# Tuning an antibody Fv against a DUF4248 protein from Segatella copri

The target is a DUF4248 domain-containing protein from Segatella copri, possibly a single domain of it: MEQNKDNFKIREYGRMELAAKYCNCIMPESVWKKFRRWMHLYPGLMEQLAAIGYTERSRSFTPAQVRLIVDALGEP

The starting antibody Fv: VH: QVQLQESGPGLVAPSQSLSITCTVSGFSLTDKSVNWVRQPPGKGLEWLGMIRSDGSTNYNSALKSRLSISKDNSKSQVFLKMNSLHTDDTARYYCARVIRRALDYWGQGTTLTVSS VL: DIVLTQSPASLSASVGETVTITCRASGNARARLAWYQQKQGKSPQLLVYYAEILEDGVPSRFSGSGSGTQYSLKINSLQPDDFGSYYCQHQDNLLVTFGGGTKLEIK

Predicted structure:
Amino acid sequence: MEQNKDNFKIREYGRMELAAKYCNCIMPESVWKKFRRWMHLYPGLMEQLAAIGYTERSRSFTPAQVRLIVDALGEP
Amino acid sequence: QVQLQESGPGLVAPSQSLSITCTVSGFSLTDKSVNWVRQPPGKGLEWLGMIRSDGSTNYNSALKSRLSISKDNSKSQVFLKMNSLHTDDTARYYCARVIRRALDYWGQGTTLTVSS
Amino acid sequence: DIVLTQSPASLSASVGETVTITCRASGNARARLAWYQQKQGKSPQLLVYYAEILEDGVPSRFSGSGSGTQYSLKINSLQPDDFGSYYCQHQDNLLVTFGGGTKLEIK
Repeated sequence: MEQNKDNFKIREYGRMELAAKYCNCIMPESVWKKFRRWMHLYPGLMEQLAAIGYTERSRSFTPAQVRLIVDALGEP
Repeated sequence: QVQLQESGPGLVAPSQSLSITCTVSGFSLTDKSVNWVRQPPGKGLEWLGMIRSDGSTNYNSALKSRLSISKDNSKSQVFLKMNSLHTDDTARYYCARVIRRALDYWGQGTTLTVSS
Repeated sequence: DIVLTQSPASLSASVGETVTITCRASGNARARLAWYQQKQGKSPQLLVYYAEILEDGVPSRFSGSGSGTQYSLKINSLQPDDFGSYYCQHQDNLLVTFGGGTKLEIK
């Protein structure tokens, strides 16, 4: 198992809340655009997220979706 | 602004122990992991280990028996200890921050020479 | 554990040329791959992360690509400031691994 023992809490996050942890951008518009780009560029991640209910209109990530993102992108 | 700086003894005799300190600024050790990497003269980069925000560690399996990484969050310091030094441990030692599965900020490195 | 094999080990090229450095992983690296430039006597500097994303401030003539076990760093229109060593790197949840490096020399 490649399970991470980090202290980054796997829970529900708002999309901007999670994106802000990965991006040091001051401008909120840039934060989401940059984070979304990383999600789309990481191979297979968007397909996995879609399979468990993520859509382009989602305003938050479920705990399962957060697990997928952290497993792909690493801890923030 | 993010900075990391290594300090160490410079010259150490074989069979002794190494202790190097990494002092960080511009981020908290409770938020980010720090990694140690070394580079022997004229050779490539070798990862030594990491310490995570929660204090957990992982080490290069080939060196694990000789390595210990610890930190003091309140002092913004990460410590590398290596026992039973050999001349092959002569290298430049770096600490670096990891984010996005990449080492985005590196210290300038400190040179360790292991010689009789 | 993923092992990274870089090729070539050394490369000579002229200013203005385009060069490609490759990094082969012993198993599926899942785009968890970064590239670094290290100039003589300096610390490594991050160029690319997630196989293809340029770090802020890196010139657009650098590009990363690849998937699975095969990854590349391409430098278009080589500049004198580009000579030095290049390393690929992989990180899973437990380990960090570097390739053996590629030394880029200007003819």

Numbering is sequential along each chain. Structures and outcomes here are all computer predictions, and none comes from a binding experiment.

The target site includes helical residues such as Tyr22, Lys34, Trp38, Leu41 and Asp71 to Leu73, flanked by loops around Asn7, Asn24, Tyr42 and the C-terminal Pro76. Initially the light chain covers much of the hydrophobic surface, while heavy-chain CDR-H3 reaches Trp38 and the end of the last helix. Each round modifies the baseline, meaning the best design so far.

## Round 1

Heavy-chain R101N with light-chain D92R is predicted to be damaging. Heavy-chain Arg101 hydrogen-bonds to the backbone of target Asp71 and Ala72 and rests against Leu73 and Gly74, while light-chain Asp92 has no stable contact. Arginine suits the exposed carbonyls at a helix end, and asparagine may be too short to reach them. The variant cannot be placed reliably, though, so this remains a guess.

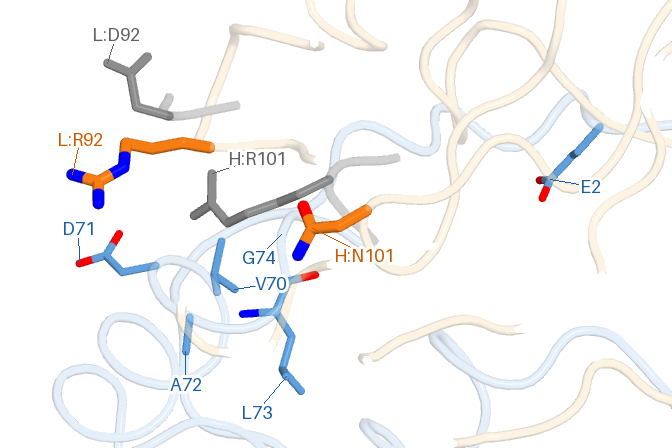
Heavy-chain R101N and light-chain D92R with target Glu2 and Val70 to Gly74; in close-ups, old side chains are gray, new ones orange and target residues blue. Here and below, any dashes link polar atoms that lie close in one sampled model; the discussion ignores those that don't recur across predictions.

## Round 2

With light-chain Y50F/I53V, the Fv is more likely to bind, by the model. In CDR-L2, Tyr50 touches target Tyr42 and Leu73 and hydrogen-bonds to the Leu73 backbone. Phenylalanine gives up that bond but adds Trp38 and Leu41, while light-chain Val53 keeps isoleucine's contact with Leu41. Broader hydrophobic packing may explain the gain, although neither swap is tested alone. This becomes the baseline.

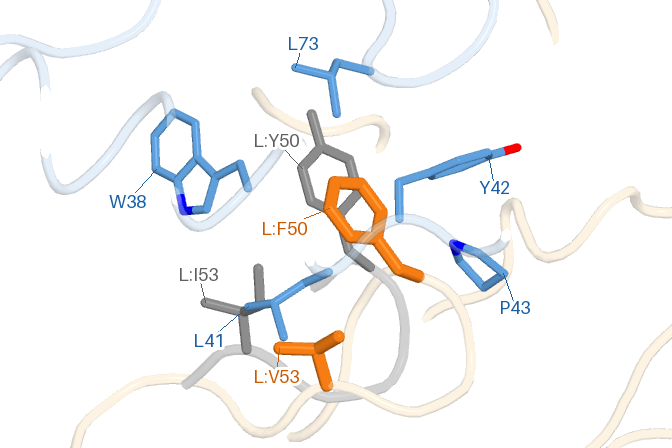
Light-chain Y50F/I53V beside target Trp38, Leu41, Tyr42 and Leu73.

## Round 3

Heavy-chain D54R with light-chain F50P is predicted to be severely damaging, and no trustworthy pose emerges. Proline removes the ring lying on the target's hydrophobic patch and may distort CDR-L2. Arginine puts a long, positive side chain where heavy-chain Asp54 meets target Asn7. Either could contribute.

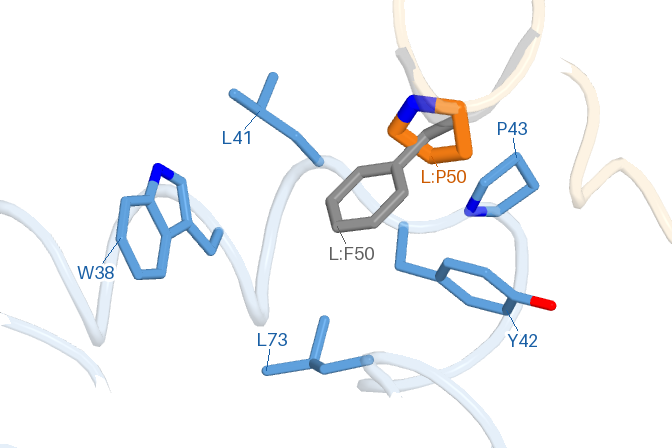
Light-chain F50P, overlaid on the earlier pose, near target Trp38, Leu41, Tyr42 and Leu73.

## Round 4

Light-chain A31I/L94Y is predicted to be strongly advantageous. In CDR-L1, Ala31 reaches only target Pro43, whereas isoleucine spans Leu41, Tyr42 and Pro43, a good match for a branched hydrophobic side chain. In CDR-L3, Leu94 has no lasting partner, but tyrosine leans on target Glu75 and hydrogen-bonds to it.

The Fv also repositions. Heavy-chain Arg97 gains a hydrogen bond to target Asn24 and heavy-chain Arg100 gains one to the Tyr22 backbone, while a few other contacts drop out. Both swaps enter the baseline.

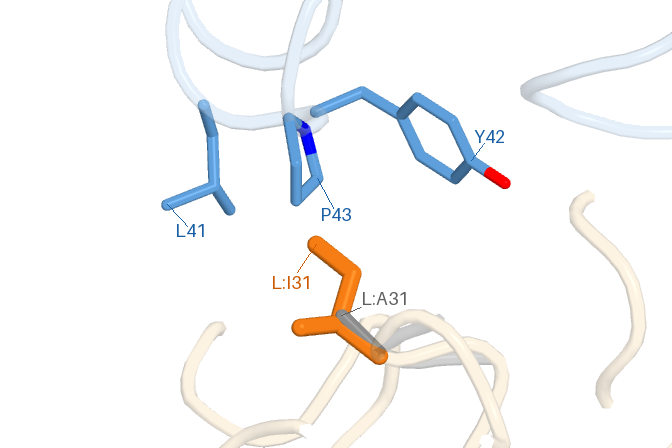
Light-chain A31I with target Leu41, Tyr42 and Pro43, the old binder overlaid on the new pose.

## Round 5

Heavy-chain R97N/R100W leaves the Fv much less likely to bind, by the model. Heavy-chain Asn97 only grazes target Asn24, where arginine forms a hydrogen bond. Heavy-chain Trp100 lies against target Tyr22, Phe35, Trp38 and Leu73 but loses the bond to the Tyr22 backbone, and the pose moves. Extra hydrophobic contact apparently cannot make up for these polar links.

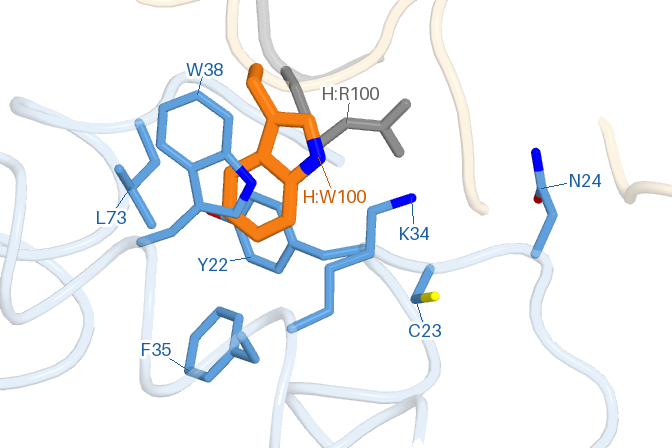
Heavy-chain R100W among target Tyr22, Phe35, Trp38 and Leu73.

## Round 6

The model finds heavy-chain Y105W with light-chain D56G damaging. Glycine removes the salt bridge from light-chain Asp56 to target Lys34, and tryptophan loses the faint touch of heavy-chain Tyr105 on target Asn24. Heavy-chain Arg97 and Asp104 also stop hydrogen-bonding to Asn24, so the cost could arise in either area.

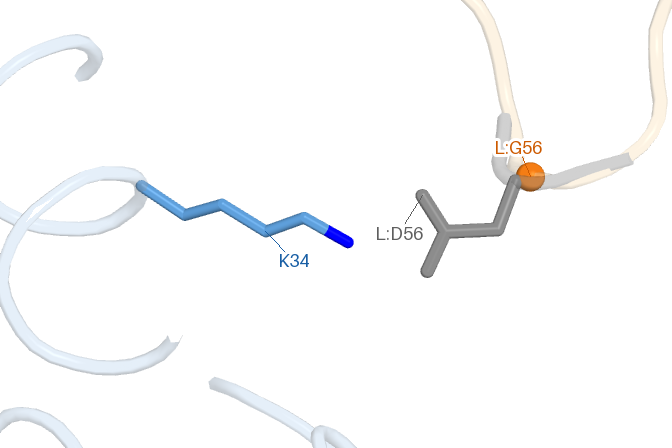
Light-chain D56G opposite target Lys34.

## Round 7

Heavy-chain D54H/R100V is less likely to bind, by the model. At position 54, histidine meets target Asp6 instead of Asn7. At position 100, valine touches target Tyr22 and Trp38, but its side chain cannot replace arginine's hydrogen bond to the Tyr22 backbone. The pose changes and the bonds to target Asn24 go too, which suggests that these CDR-H3 contacts support one another.

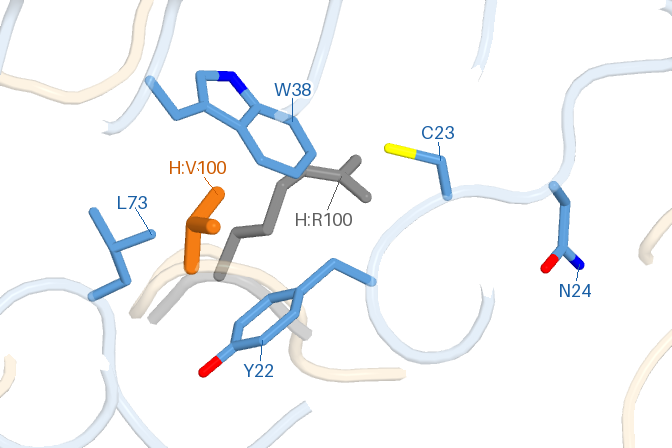
Heavy-chain R100V near target Tyr22, Asn24 and Trp38.

## Round 8

Light-chain F50W/Y94G is predicted to be tolerated, with no real gain, so the baseline stays. Light-chain Phe50 by now touches just target Trp38 and Leu73, and tryptophan extends to Leu41 and Tyr42 as the Fv shifts. Glycine at light-chain 94 abandons target Glu75. The larger ring may offset that loss, or the Glu75 contact may matter little.

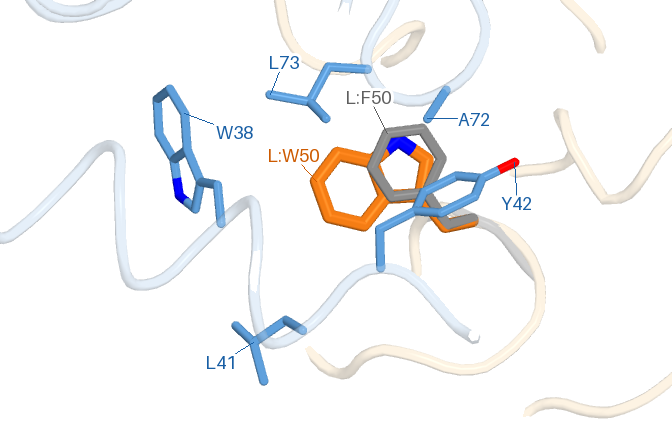
Light-chain F50W with target Trp38, Leu41, Tyr42 and Leu73, the old binder overlaid on the new pose.

## Round 9

Heavy-chain I99V with light-chain F50Y comes out as tolerated, about level with the baseline, and is not kept. Heavy-chain residue 99 trades target Tyr22 for Pro76. Light-chain Tyr50 holds on to target Trp38 and Leu73 and restores the bond to the Leu73 backbone. The hydroxyl seems acceptable here, so its removal may not be what helps in round 2.

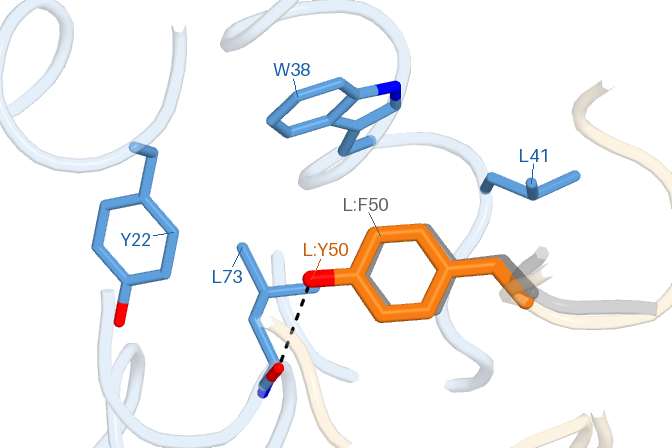
Light-chain F50Y beside target Trp38, Leu41 and Leu73.

## Round 10

Combining heavy-chain D54S with light-chain A29V is predicted to be advantageous. Serine touches target Asn7 just as aspartate does, and light-chain residue 29 has no consistent target contact either way, so the contacts do not explain the gain. Removing a negative charge near target Asp6, or steadying CDR-L1, might contribute. The pair joins the baseline.

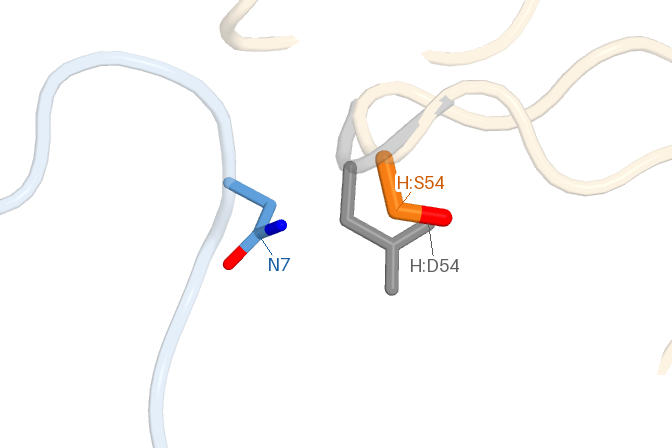
Heavy-chain D54S next to target Asn7.

## Round 11

Heavy-chain I99V plus light-chain E52F makes binding less likely, by the model. Heavy-chain Val99 keeps target Tyr22 and adds Pro76, and light-chain Phe52 meets target Leu41 as glutamate does. The heavy chain gains bonds to target Asn7 while its Thr30 leaves Asp6, so no clear cause stands out. Since I99V is part of a tolerated pair in round 9, suspicion leans toward E52F.

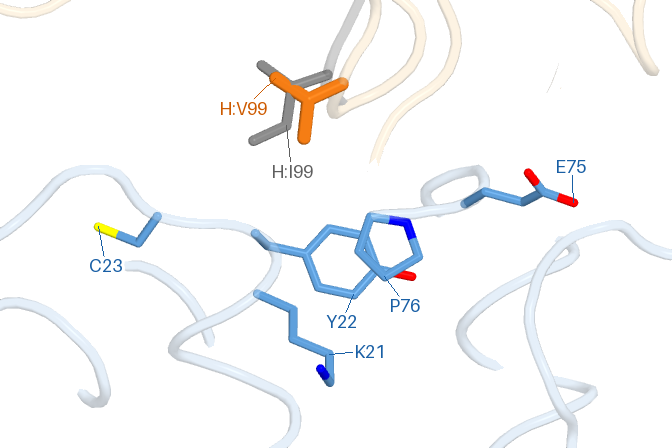
Heavy-chain I99V with target Tyr22, Glu75 and Pro76.

## Round 12

Heavy-chain I99V with light-chain R32E is severely damaging in the prediction. Light-chain Arg32 lies against target Tyr42 and hydrogen-bonds to both it and the Asp71 backbone. Glutamate retains Tyr42 but cannot donate to a backbone carbonyl, and it brings negative charge toward an acidic helix end. The pose shifts, with heavy-chain Val99 on target Pro76 instead of Tyr22. The charge reversal is the likelier cause.

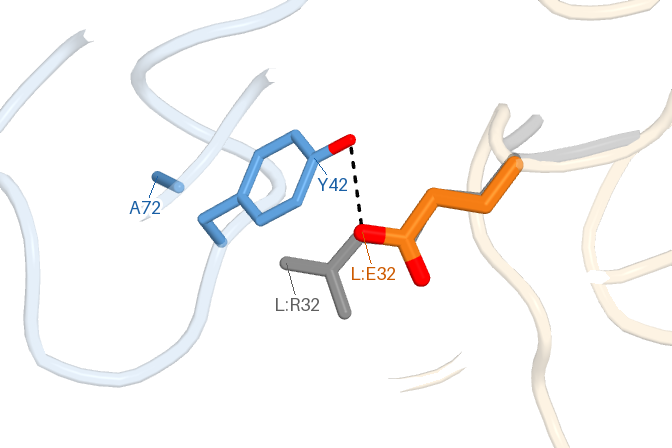
Light-chain R32E with target Tyr42 and Ala72, the old binder overlaid on the new pose.

## Round 13

After heavy-chain R100P/R101P, the model considers binding far less likely. The arginines' hydrogen bonds to the backbone of target Tyr22, Asp71 and Ala72 all disappear. Heavy-chain Pro100 sits on target Tyr22 and Gly74, heavy-chain Pro101 only brushes Leu73, and the Fv moves. Prolines offer no hydrogen-bond donors, and two in a row probably reshape CDR-H3.

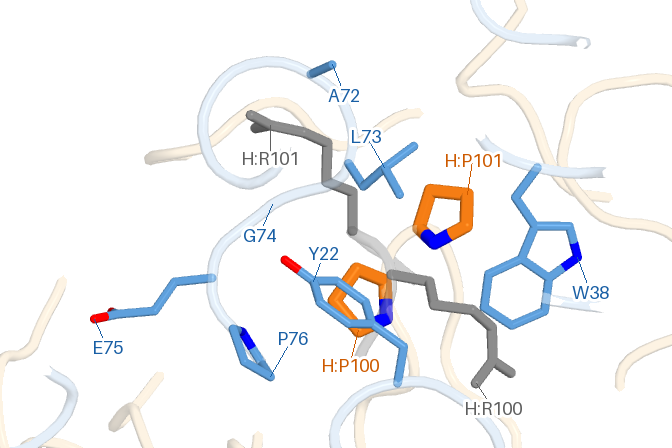
Heavy-chain R100P/R101P with target Tyr22, Trp38 and Ala72 to Pro76.

## Round 14

Heavy-chain R100K with light-chain F50T is predicted to be highly damaging. Lysine keeps the charge and touches target Tyr22 and Trp38, yet misses the Tyr22 backbone bond. Threonine touches and hydrogen-bonds to target Trp38 but no longer reaches Leu73. The loss may reflect a need for arginine's guanidinium, for a ring at light-chain 50, or both.

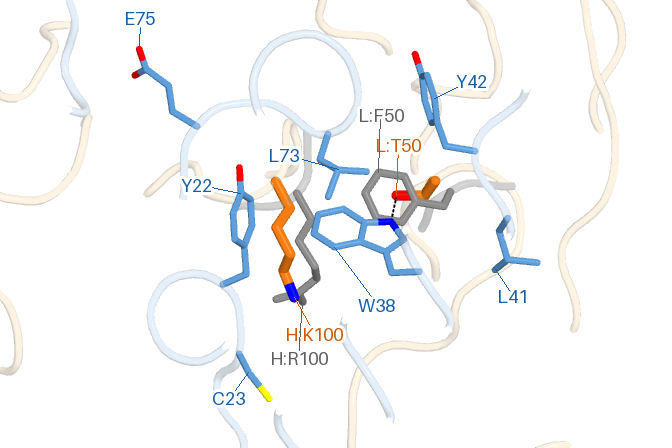
Heavy-chain R100K and light-chain F50T around target Tyr22, Trp38 and Leu73.

## Round 15

With heavy-chain K32L and light-chain R32Y, the Fv is much less likely to bind, by the model. Leucine stays on target Pro76 but drops lysine's hydrogen bond to the Lys21 backbone. Tyrosine touches target Tyr42 and Ala72 and bonds to the Ala72 backbone, replacing arginine's bonds to Tyr42 and Asp71. The pose shifts, and heavy-chain Arg101 loses its own Ala72 bond, so tyrosine may be competing for that spot.

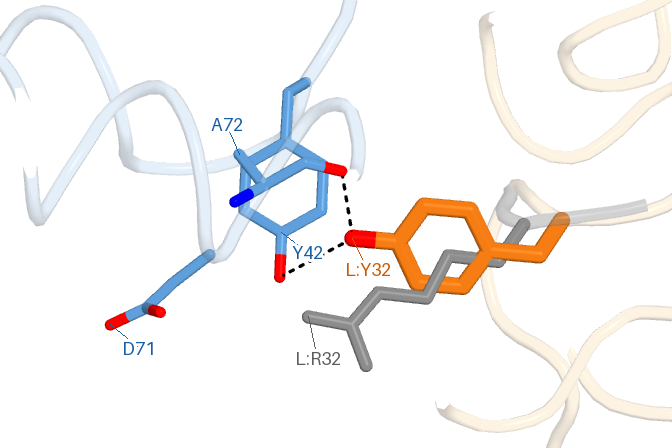
Light-chain R32Y beside target Tyr42, Asp71 and Ala72.

## Round 16

The prediction for heavy-chain R101W with light-chain R30W is severely damaging. Heavy-chain Trp101 reproduces arginine's contacts with target Asp71 to Gly74, including the backbone bonds. Light-chain residue 30 moves from target Tyr42 to Pro43, and light-chain Tyr94 lets go of Glu75. These changes hardly account for so large a drop, though losing two positive charges near acidic target residues might.

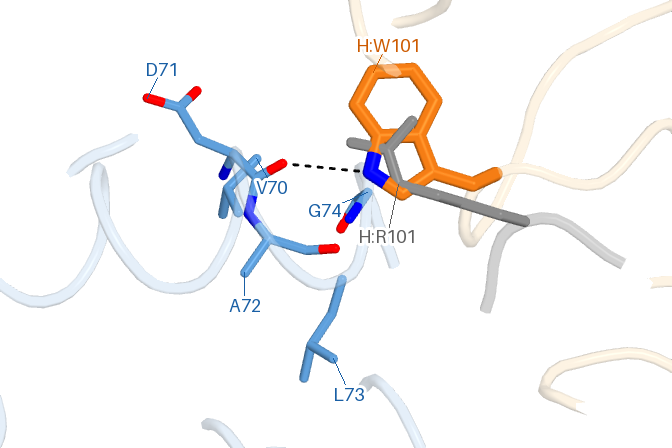
Heavy-chain R101W along target Val70 to Gly74.

## Round 17

Light-chain F50Y/Y94S is predicted to be tolerated, leaving the baseline in place. Tyrosine again covers target Trp38 and Leu73 and adds the Leu73 backbone bond, while serine gives up target Glu75. Together with round 8, this suggests that light-chain Tyr94 is replaceable and that Ile31 may matter more in round 4, though both tests also change light-chain 50.

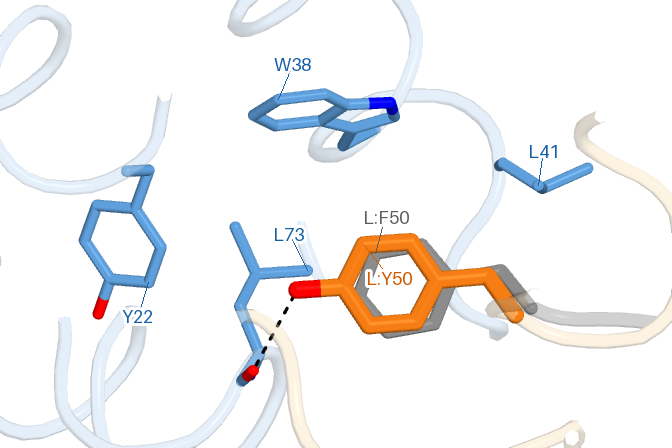
Light-chain F50Y near target Tyr22, Trp38 and Leu73.

## The best design and what this target wants

The best design is the round 10 baseline, carrying heavy-chain D54S and light-chain A29V/A31I/Y50F/I53V/L94Y. By the model it is far more likely to bind than the starting Fv, and its interface is predicted with confidence.

Its sequence: VH: QVQLQESGPGLVAPSQSLSITCTVSGFSLTDKSVNWVRQPPGKGLEWLGMIRSSGSTNYNSALKSRLSISKDNSKSQVFLKMNSLHTDDTARYYCARVIRRALDYWGQGTTLTVSS VL: DIVLTQSPASLSASVGETVTITCRASGNVRIRLAWYQQKQGKSPQLLVYFAEVLEDGVPSRFSGSGSGTQYSLKINSLQPDDFGSYYCQHQDNYLVTFGGGTKLEIK

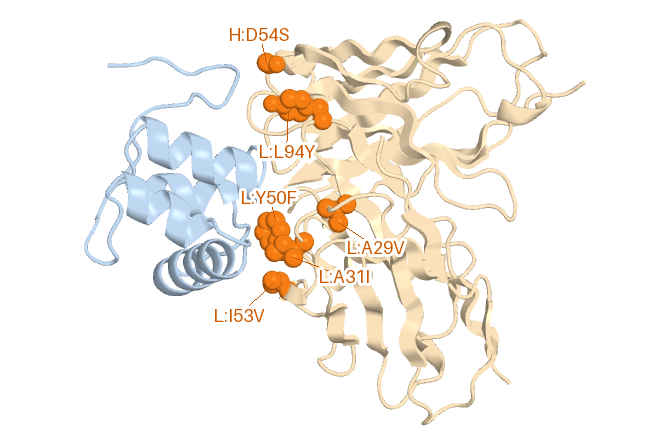
The final complex, with the target pale blue, the binder pale orange and side chains that differ from the start as orange spheres.

The predictions favor hydrophobic cover from the light chain: isoleucine at 31 over target Leu41, Tyr42 and Pro43, and an aromatic ring at 50 over Trp38 and Leu73, beside light-chain Tyr49. Phenylalanine, tyrosine and tryptophan all appear workable at 50, whereas pairs containing proline or threonine there fare very poorly.

Around that patch, they favor long, positive hydrogen-bond donors. Heavy-chain Arg101 and light-chain Arg32 engage the target backbone at the end of the last helix, heavy-chain Arg100 and Lys32 reach the Tyr22 and Lys21 backbone, and heavy-chain Arg97 joins Asp104 in holding target Asn24. Light-chain Asp56 opposite target Lys34 also looks worth keeping. Small, neutral serine suits heavy-chain 54, and light-chain 94 appears permissive.

The changes to avoid are trading those arginines for hydrophobic, shorter or acidic side chains, and putting prolines into the contact loops. Because every swap comes paired with another, these preferences for individual positions remain inferences.